# Point mutations in a minibinder against a DUF2325 protein

The target is a DUF2325 domain-containing protein from *Halioxenophilus aromaticivorans*.

Target sequence: MLLRLQKLLGITSNTPTPAIIITGIAMPSYTLAKELMQRKIATPCAFIDDQPWTNRTQILGVTIHYPSDLAALVKRQHVAIVVRFDHDITIANTIWQEVEKTGVQQIEIPNTASLGWQLKAIMETLKTN

Starting binder sequence: SLRARIRRWLLRQFRSYYRYLRRRGREEGKSEEELEREARAVARFAAEALRILEEAPEGKLFSTANALIFAFYAFADSQ

Computed backbone of the complex, before any changes:
């Protein structure tokens, strides 16, 4: 019907959202991911955690990966932003150095930042790309 | 021990949620009574989760840890 015609003309309401990676799996990371997906602002493609019992399991249908996978994931998934919850997980500086070489934008979330602040920071970063 | 490492990790998750819940509650203007009620609910869930971990067989510790954190997200979503 109307949706099929829009697809034939190359017009679609289902524009892909940017991919992001969120470090940590504590409640702040979980809540941010849920909100981004619900609002269709961005699509989390990976979470980062360093515990062996979480590795390769899923939260919100999103796979948890080791910190050592971070730079490769950024490249393979064309990640727009790496969102950092450094208060919930410590990732080695050598890993961050490899991430920086990719050129990906990073957002460090202050421990006191509200969800609203986090969403605004992400949306503003996505706009400047 | 592995059980002790998982227990410490779970406690970190519960404490992180407690801090998050209080911050959000203050931003939303919740009363201290409502915040305390929410805190007790988290404490009750945590106590039950830790009991389950303590009783879990050694060979089921990984799967138990995953089941508990998944249940925790579901608990938080129901709040």
């Amino acid at each position: 019907m109307l949706l099929r015609l829009q697809k034939l003309l190359g017009i679609t309401s289902n524009t892909p959202t940017p991919a992001i990676i969120i470090t940590g799996i504590a409640m702040p990371s979980y809540t941010l991911a849920k909100e981004l997906m619900q609002r269709k602002i961005a699509t989390p493609c990976a979470f980062i955690d360093d515990q062996p019992w979480t590795n390769r399991t899923q939260i919100l249908g999103v796979t948890i990966h080791y910190p050592s996978d971070l730079a490769a994931l950024v490249k393979r998934q064309h990640v727009a932003i790496v969102v950092r919850f450094d208060h919930d997980i410590t990732i080695a500086n050598t890993i961050w150095q490899e991430v920086e070489k990719t050129g990906v934008q990073q957002i460090e979330i202050p421990n006191t930042a509200s969800l609203g602040w986090q969403l605004k920071a992400i949306m503003e970063t996505l706009k400047t790309n | 021990s592995l059980r002790a490492r998982i227990r410490r990790w779970l406690l970190r998750q519960f404490r992180s949620y407690y801090r998050y819940l209080r911050r959000r509650g203050r931003e939303e203007g919740k009363s201290e009574e409502e915040l305390e009620r929410e805190a007790r609910a988290v404490a009750r869930f945590a106590a039950e989760a830790l009991r389950i971990l303590e009783e879990a067989p050694e060979g089921k510790l990984f799967s138990t840890a995953n089941a508990l954190i998944f249940a925790f997200y579901a608990f938080a979503d129901s709040q």

All structures and binding outcomes here are computed predictions, with no measurements behind them.

## Mutant 1: W9F

The starting binder is the reference until a mutant is predicted to outperform it. Its W9, in helix 1, rests against target Q51, W53 and T54 and is changed to phenylalanine. W9F is predicted to leave the design an equally good binder. F9 keeps these contacts and also reaches target I25, which suggests that a smaller nonpolar ring can do the same job. W9 stays.

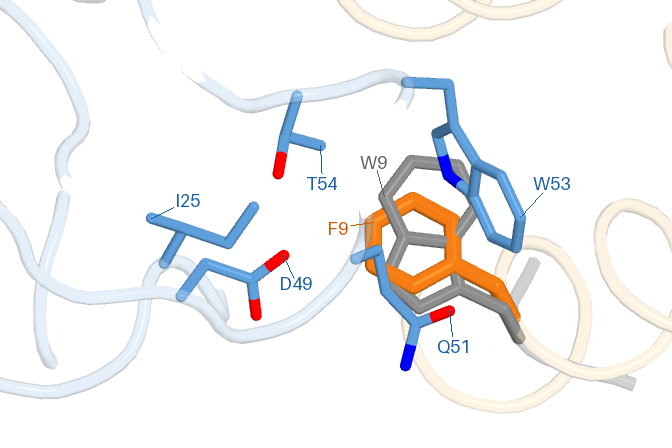
W9F, with the old side chain in gray, the new one in orange, and target I25, D49, Q51, W53 and T54 in blue. The close-ups each come from a single predicted structure, whose polar contacts are dashed; the text counts only contacts that most of the models share.

## Mutant 2: W9Y

The same tryptophan, lying against target Q51, W53 and T54, now becomes tyrosine. This variant is predicted to bind less strongly than the reference and is set aside. Y9 contacts target D49 and hydrogen-bonds to it, keeping Q51 and W53 but losing T54, while binder Q13 picks up target A26. Tyrosine differs from phenylalanine only by a hydroxyl, so accommodating that polar group probably costs more than its hydrogen bond repays.

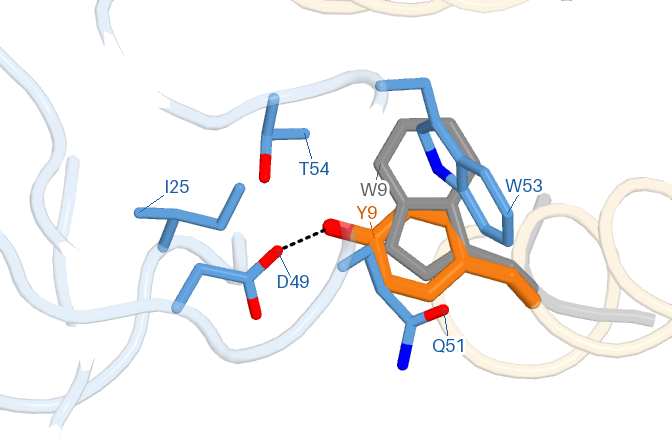
W9Y beside target I25, D49, Q51, W53 and T54.

## Mutant 3: Y73L

Leucine replaces Y73 in helix 3, a residue that hydrogen-bonds to the backbone of target I25 and lies against M27, Y30 and I59. The modeled complex suggests that Y73L does not appreciably change binding, so Y73 stays. L73 retains only target Y30 and I59. Elsewhere, binder N66 gains a hydrogen bond to target T57, and binder F72 loses target M27. The remaining hydrophobic contact, perhaps helped by the new bond, appears sufficient.

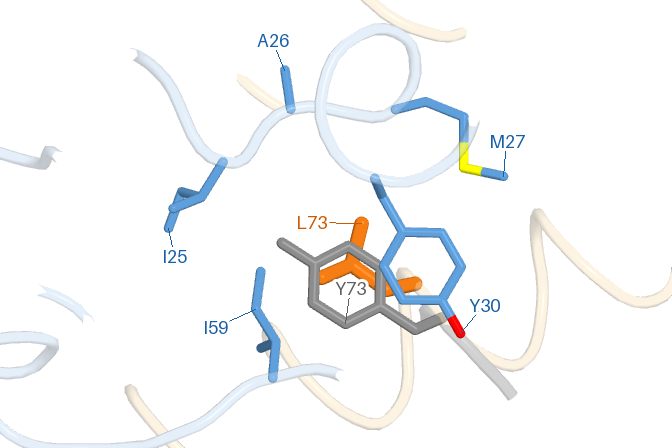
Y73L with target I25, A26, M27, Y30 and I59.

## Mutant 4: Y20H

Binder Y20, in helix 1, touches target P28 and T31 and is mutated to histidine. Y20H is predicted to be neutral for binding and is not carried forward. H20 makes no lasting contact with the target, which implies that the tyrosine's packing contributes little in this reference.

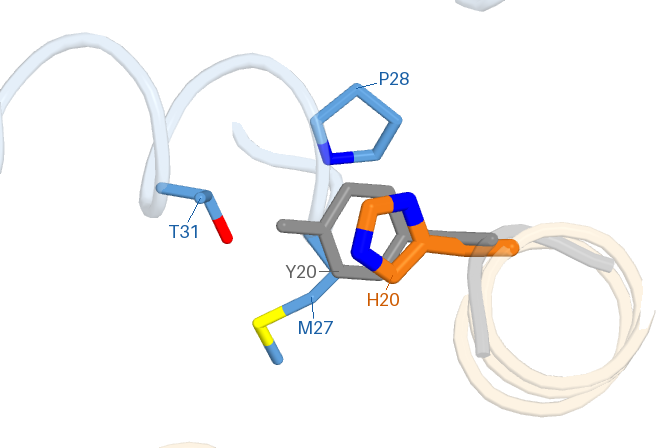
Y20H near target M27, P28 and T31.

## Mutant 5: R5P

Proline takes the place of R5, a helix 1 residue that only grazes target Q51, P52 and W53. The binder bearing R5P is expected to stick to the target about as well as the reference, and R5 stays. P5 settles against target W53 while binder L2 loses that contact, and binder N66 gains contact with target T57. Proline usually disrupts helices, but it may be tolerated this close to the start of one.

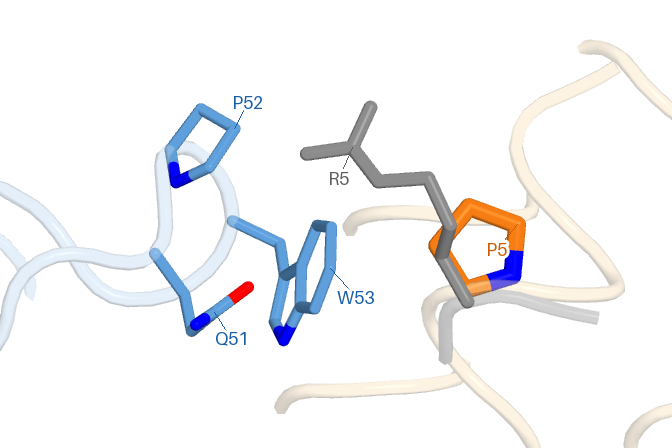
R5P alongside target Q51, P52 and W53.

## Mutant 6: I69N

Binder I69, in helix 3, has no persistent target contact and is changed to asparagine. I69N leaves the design a stronger binder in the prediction, and this mutant becomes the reference. N69 merely brushes target I25, so the contacts do not explain the gain. One possibility is that a small polar amide suits the nearby target backbone better than a branched hydrocarbon does.

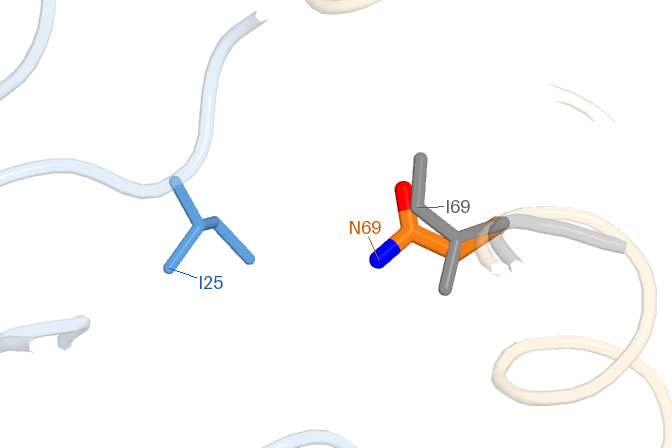
I69N and target I25.

## Mutant 7: F62T

In the reference, which now carries I69N, F62 of helix 3 leans on target P52 and W53. It is mutated to threonine. The variant is computed to bind about as strongly as the reference and is not retained. T62 gives up target P52 but still meets W53, suggesting that a large ring is not required here.

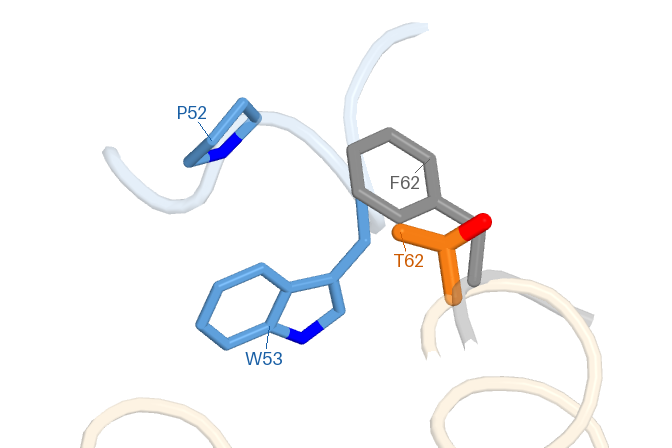
F62T next to target P52 and W53.

## Mutant 8: L2Y

Binder L2 sits against target W53 at the beginning of helix 1 and is replaced by tyrosine. The modeled complex suggests that L2Y makes no real difference to binding, so L2 stays. The larger Y2 spans target P52 and W53. Binder W9 gains contact with target I25, while binder Y20 loses T31 of the target. These shifts may offset one another, or each may simply matter little.

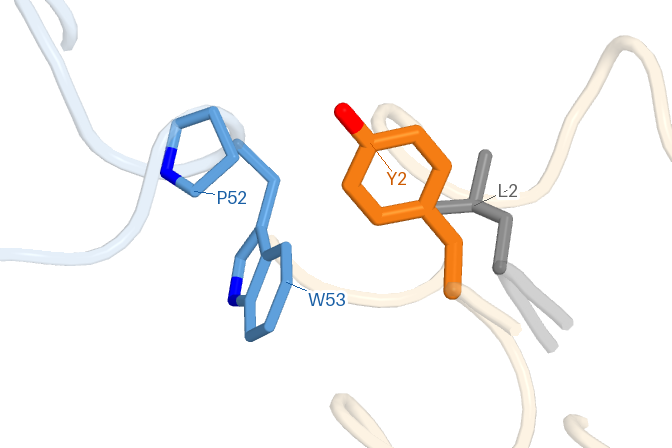
L2Y with target P52 and W53.

## Mutant 9: E27K

This mutation reverses the charge of binder E27, a helix 1 residue in marginal contact with target S114. E27K is predicted to be neutral for binding and is not adopted. K27 only skims target T112 and S114, and binder R23 loses its hydrogen bond to the backbone of target N111. The position is probably too peripheral for its charge to count.

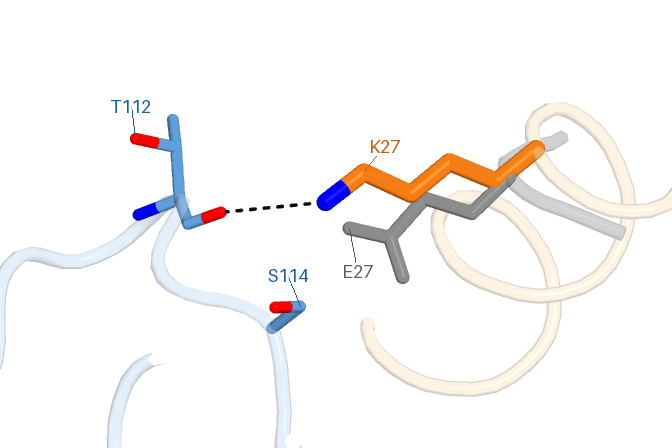
E27K near target T112 and S114.

## Mutant 10: W9H

Histidine is substituted for binder W9, which contacts target Q51, W53 and T54. The binder bearing W9H is predicted to stick to the target far worse than the reference, and W9 stays. H9 keeps target Q51 and W53 but loses T54, while binder R5 gains a hydrogen bond to target Q51.

Tyrosine also loses T54 of the target, whereas phenylalanine keeps it. Together these mutants suggest that the site favors a large, mostly nonpolar ring, and that histidine is both too small and too polar.

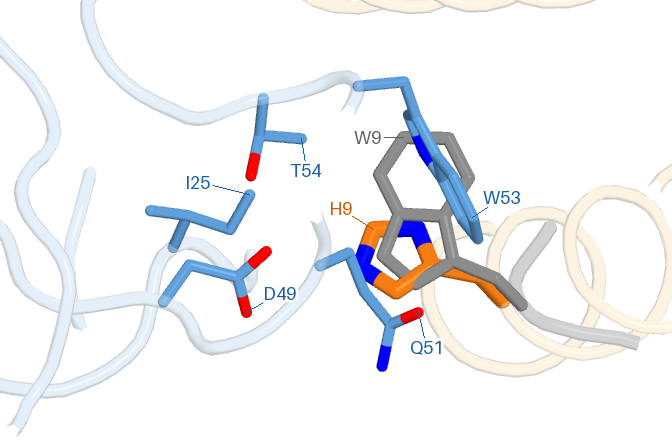
W9H among target I25, D49, Q51, W53 and T54.

## Mutant 11: F72I

Binder F72, in helix 3, touches target M27 in the starting design but has no stable target contact in the current reference. It is changed to isoleucine. F72I is predicted to make the design a stronger binder, and it joins I69N in the reference. I72 has no stable target contact either, so the effect is presumably indirect, perhaps through the way the binder's helices fit together.

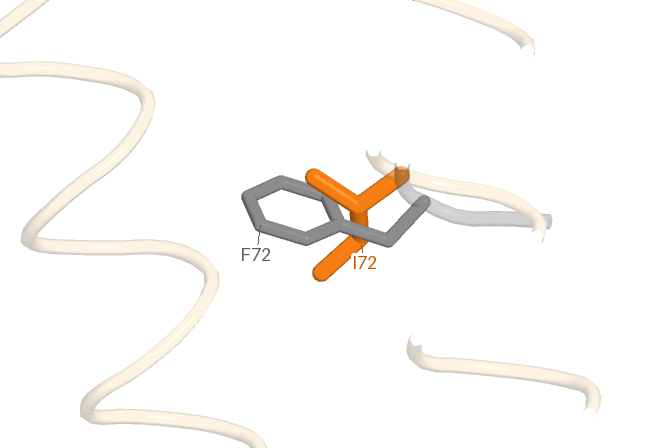
F72I, with no target residue close enough to be drawn.

## Mutant 12: F62R

Arginine replaces binder F62, whose ring lies against target P52 and W53. The variant is expected to bind about as strongly as the reference, which keeps F62. Like threonine, R62 contacts only W53 of the target. Its aliphatic stem or flat guanidinium group may give the tryptophan an adequate surface to rest on.

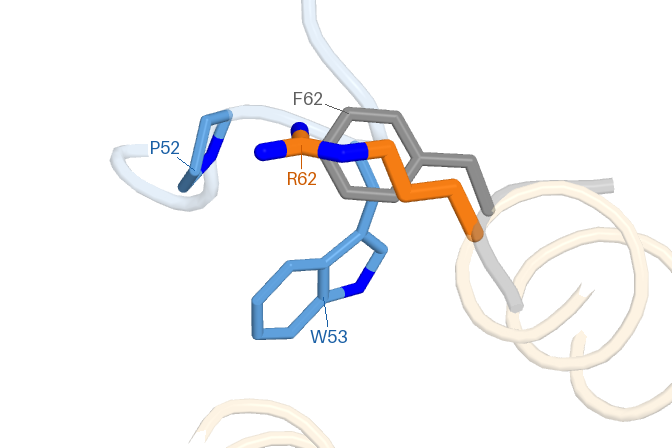
F62R beside target P52 and W53.

## Mutant 13: R5D

In the current reference, binder R5 rests on target W53. Aspartate shortens this side chain and reverses its charge. The modeled complex suggests that R5D leaves binding essentially unchanged, and the mutation is not kept. D5 still contacts target W53. With arginine, proline and aspartate all tolerated, position 5 seems to demand no particular charge or shape.

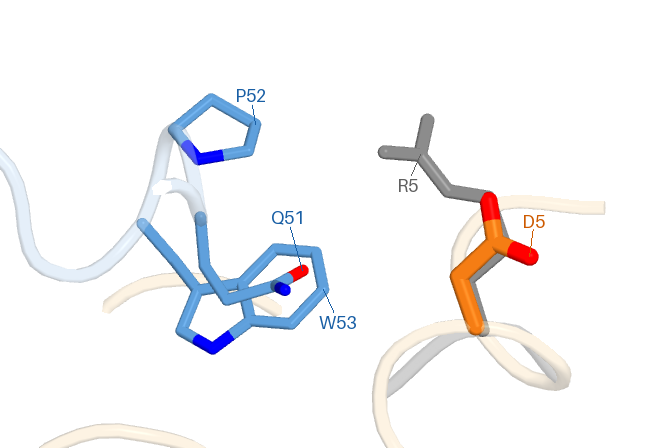
R5D with target Q51, P52 and W53.

## Mutant 14: F70K

Binder F70, in helix 3, makes only glancing contact with target Q58 and I59 and is mutated to lysine. F70K is computed to be neutral for binding, so F70 stays. K70 donates a hydrogen bond to the backbone of target Q58. At the rim of an interface such a bond competes with water, which may be why it brings no net benefit.

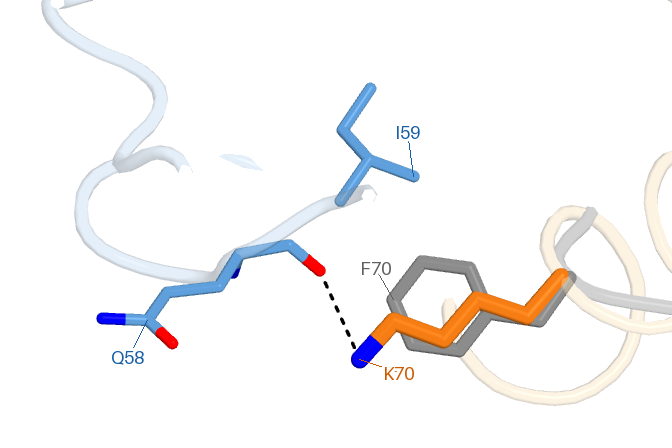
F70K alongside target Q58 and I59.

## Mutant 15: Q13V

Valine replaces Q13 of helix 1, which in this reference hydrogen-bonds to the backbone of target I25. The binder bearing Q13V is predicted to hold the target less well than the reference and is set aside. V13 has no sustained target contact, although binder S16 gains a hydrogen bond to target D88 and binder Y73 regains contact with target M27. Valine lacks both the reach and the amide of glutamine, so the lost backbone bond is the likely cause. Its lower helix propensity may add to the cost.

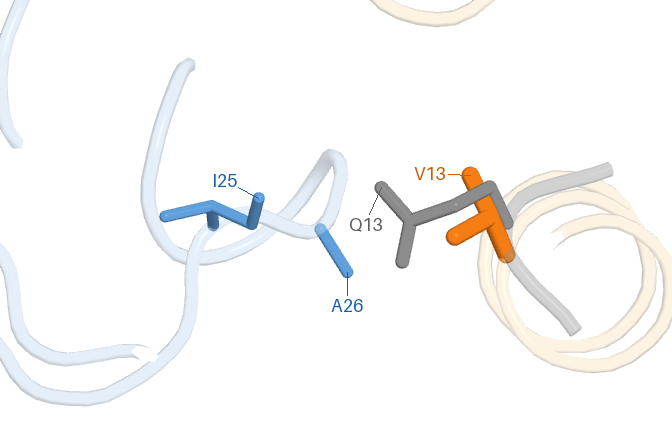
Q13V near target I25 and A26.

## Mutant 16: Y17L

Binder Y17, in helix 1, lies against target M27 and is changed to leucine. Y17L leaves the design a stronger binder by prediction and enters the reference with I69N and F72I. L17 maintains the contact with target M27, and binder S16 and Y73 now meet that methionine too. A compact aliphatic side chain plausibly lets the methionine nestle closer to the surrounding binder residues than the bulkier tyrosine allows.

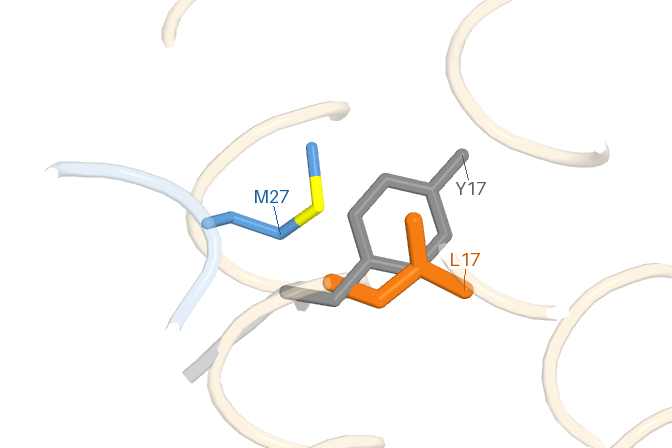
Y17L and target M27.

## Mutant 17: W9F

Phenylalanine is tested again at binder position 9, now alongside I69N+F72I+Y17L, where W9 still touches target Q51, W53 and T54. The variant is predicted to bind about as strongly as the reference, and W9 stays. As before, F9 preserves these contacts and adds target I25, though here binder R23 loses its hydrogen bond to the backbone of target N111. The two rings appear interchangeable in both backgrounds.

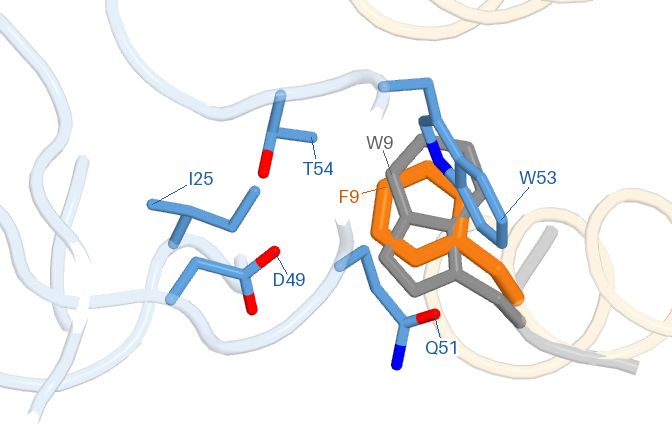
W9F with target I25, D49, Q51, W53 and T54.

## Mutant 18: F62H

Binder F62, in contact with target P52 and W53, becomes histidine. The modeled complex suggests that F62H neither tightens nor loosens binding noticeably, and F62 stays. H62 touches only W53 of the target, as threonine and arginine do. The contrast with histidine at binder position 9 suggests that position 62 is more exposed and accepts polar groups more readily.

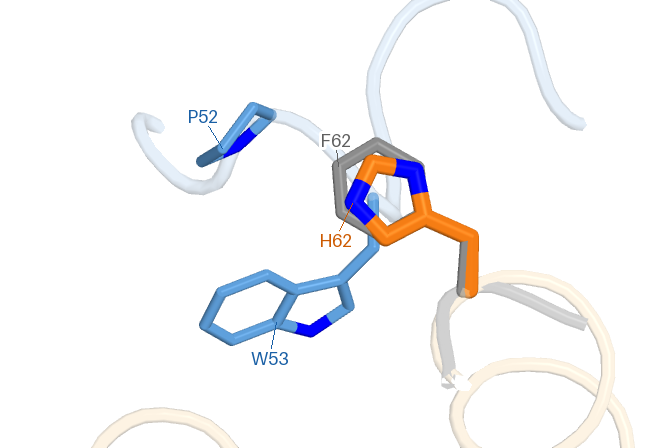
F62H next to target P52 and W53.

## The design carrying Y17L+I69N+F72I

The best design of the series is mutant 16, with Y17L+I69N+F72I. It is predicted to bind far better than the starting binder, and its interface is modeled with confidence.

Final binder sequence: SLRARIRRWLLRQFRSLYRYLRRRGREEGKSEEELEREARAVARFAAEALRILEEAPEGKLFSTANALNFAIYAFADSQ

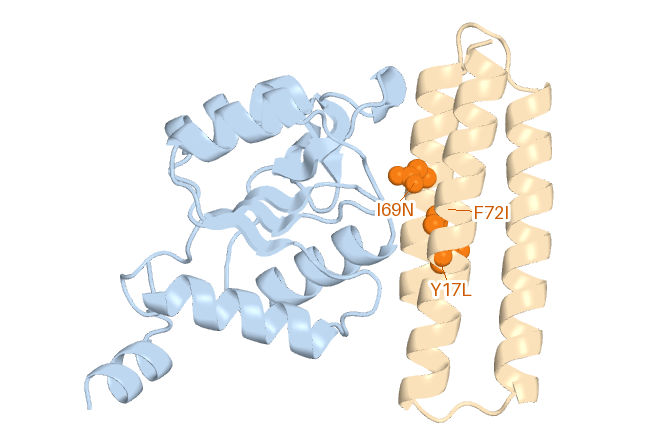
The whole final complex, with the target in pale blue, the binder in pale orange, and the side chains of Y17L+I69N+F72I as orange spheres.

## What this target wants from a binder

The predictions favor a binder whose helices 1 and 3 cover two hydrophobic patches. The first centers on target W53, which is surrounded by binder L2, R5, I6, W9, F62 and A65, with N66 bonding to its backbone. Of the positions tested there, 9 is the demanding one: tryptophan or phenylalanine is favored, while tyrosine and especially histidine are best avoided. Binder positions 2, 5 and 62 accept every replacement tried, and each replacement still touches target W53.

The second patch centers on target M27 and Y30. Binder S16, L17, Y20, Y73 and A76 gather around the methionine, with leucine favored over tyrosine at position 17. Either of those residues serves at position 73 in the starting design. Between the patches, the predictions favor keeping binder Q13, whose amide reaches the backbone of target I25, over a short nonpolar valine. Asparagine at binder position 69 and isoleucine at 72 are also favored, although direct contacts do not explain why.

Binder D77 hydrogen-bonds to target Y30 and forms a salt bridge with K34, and binder R19 and R23 bond to the target loop around N111. These binder residues are never mutated, so their importance is uncertain. An added hydrogen bond does not by itself improve predicted binding, as W9Y and F70K show. The predictions instead favor well-fitted nonpolar side chains against target W53 and M27, with the bond from binder Q13 to the target backbone left intact.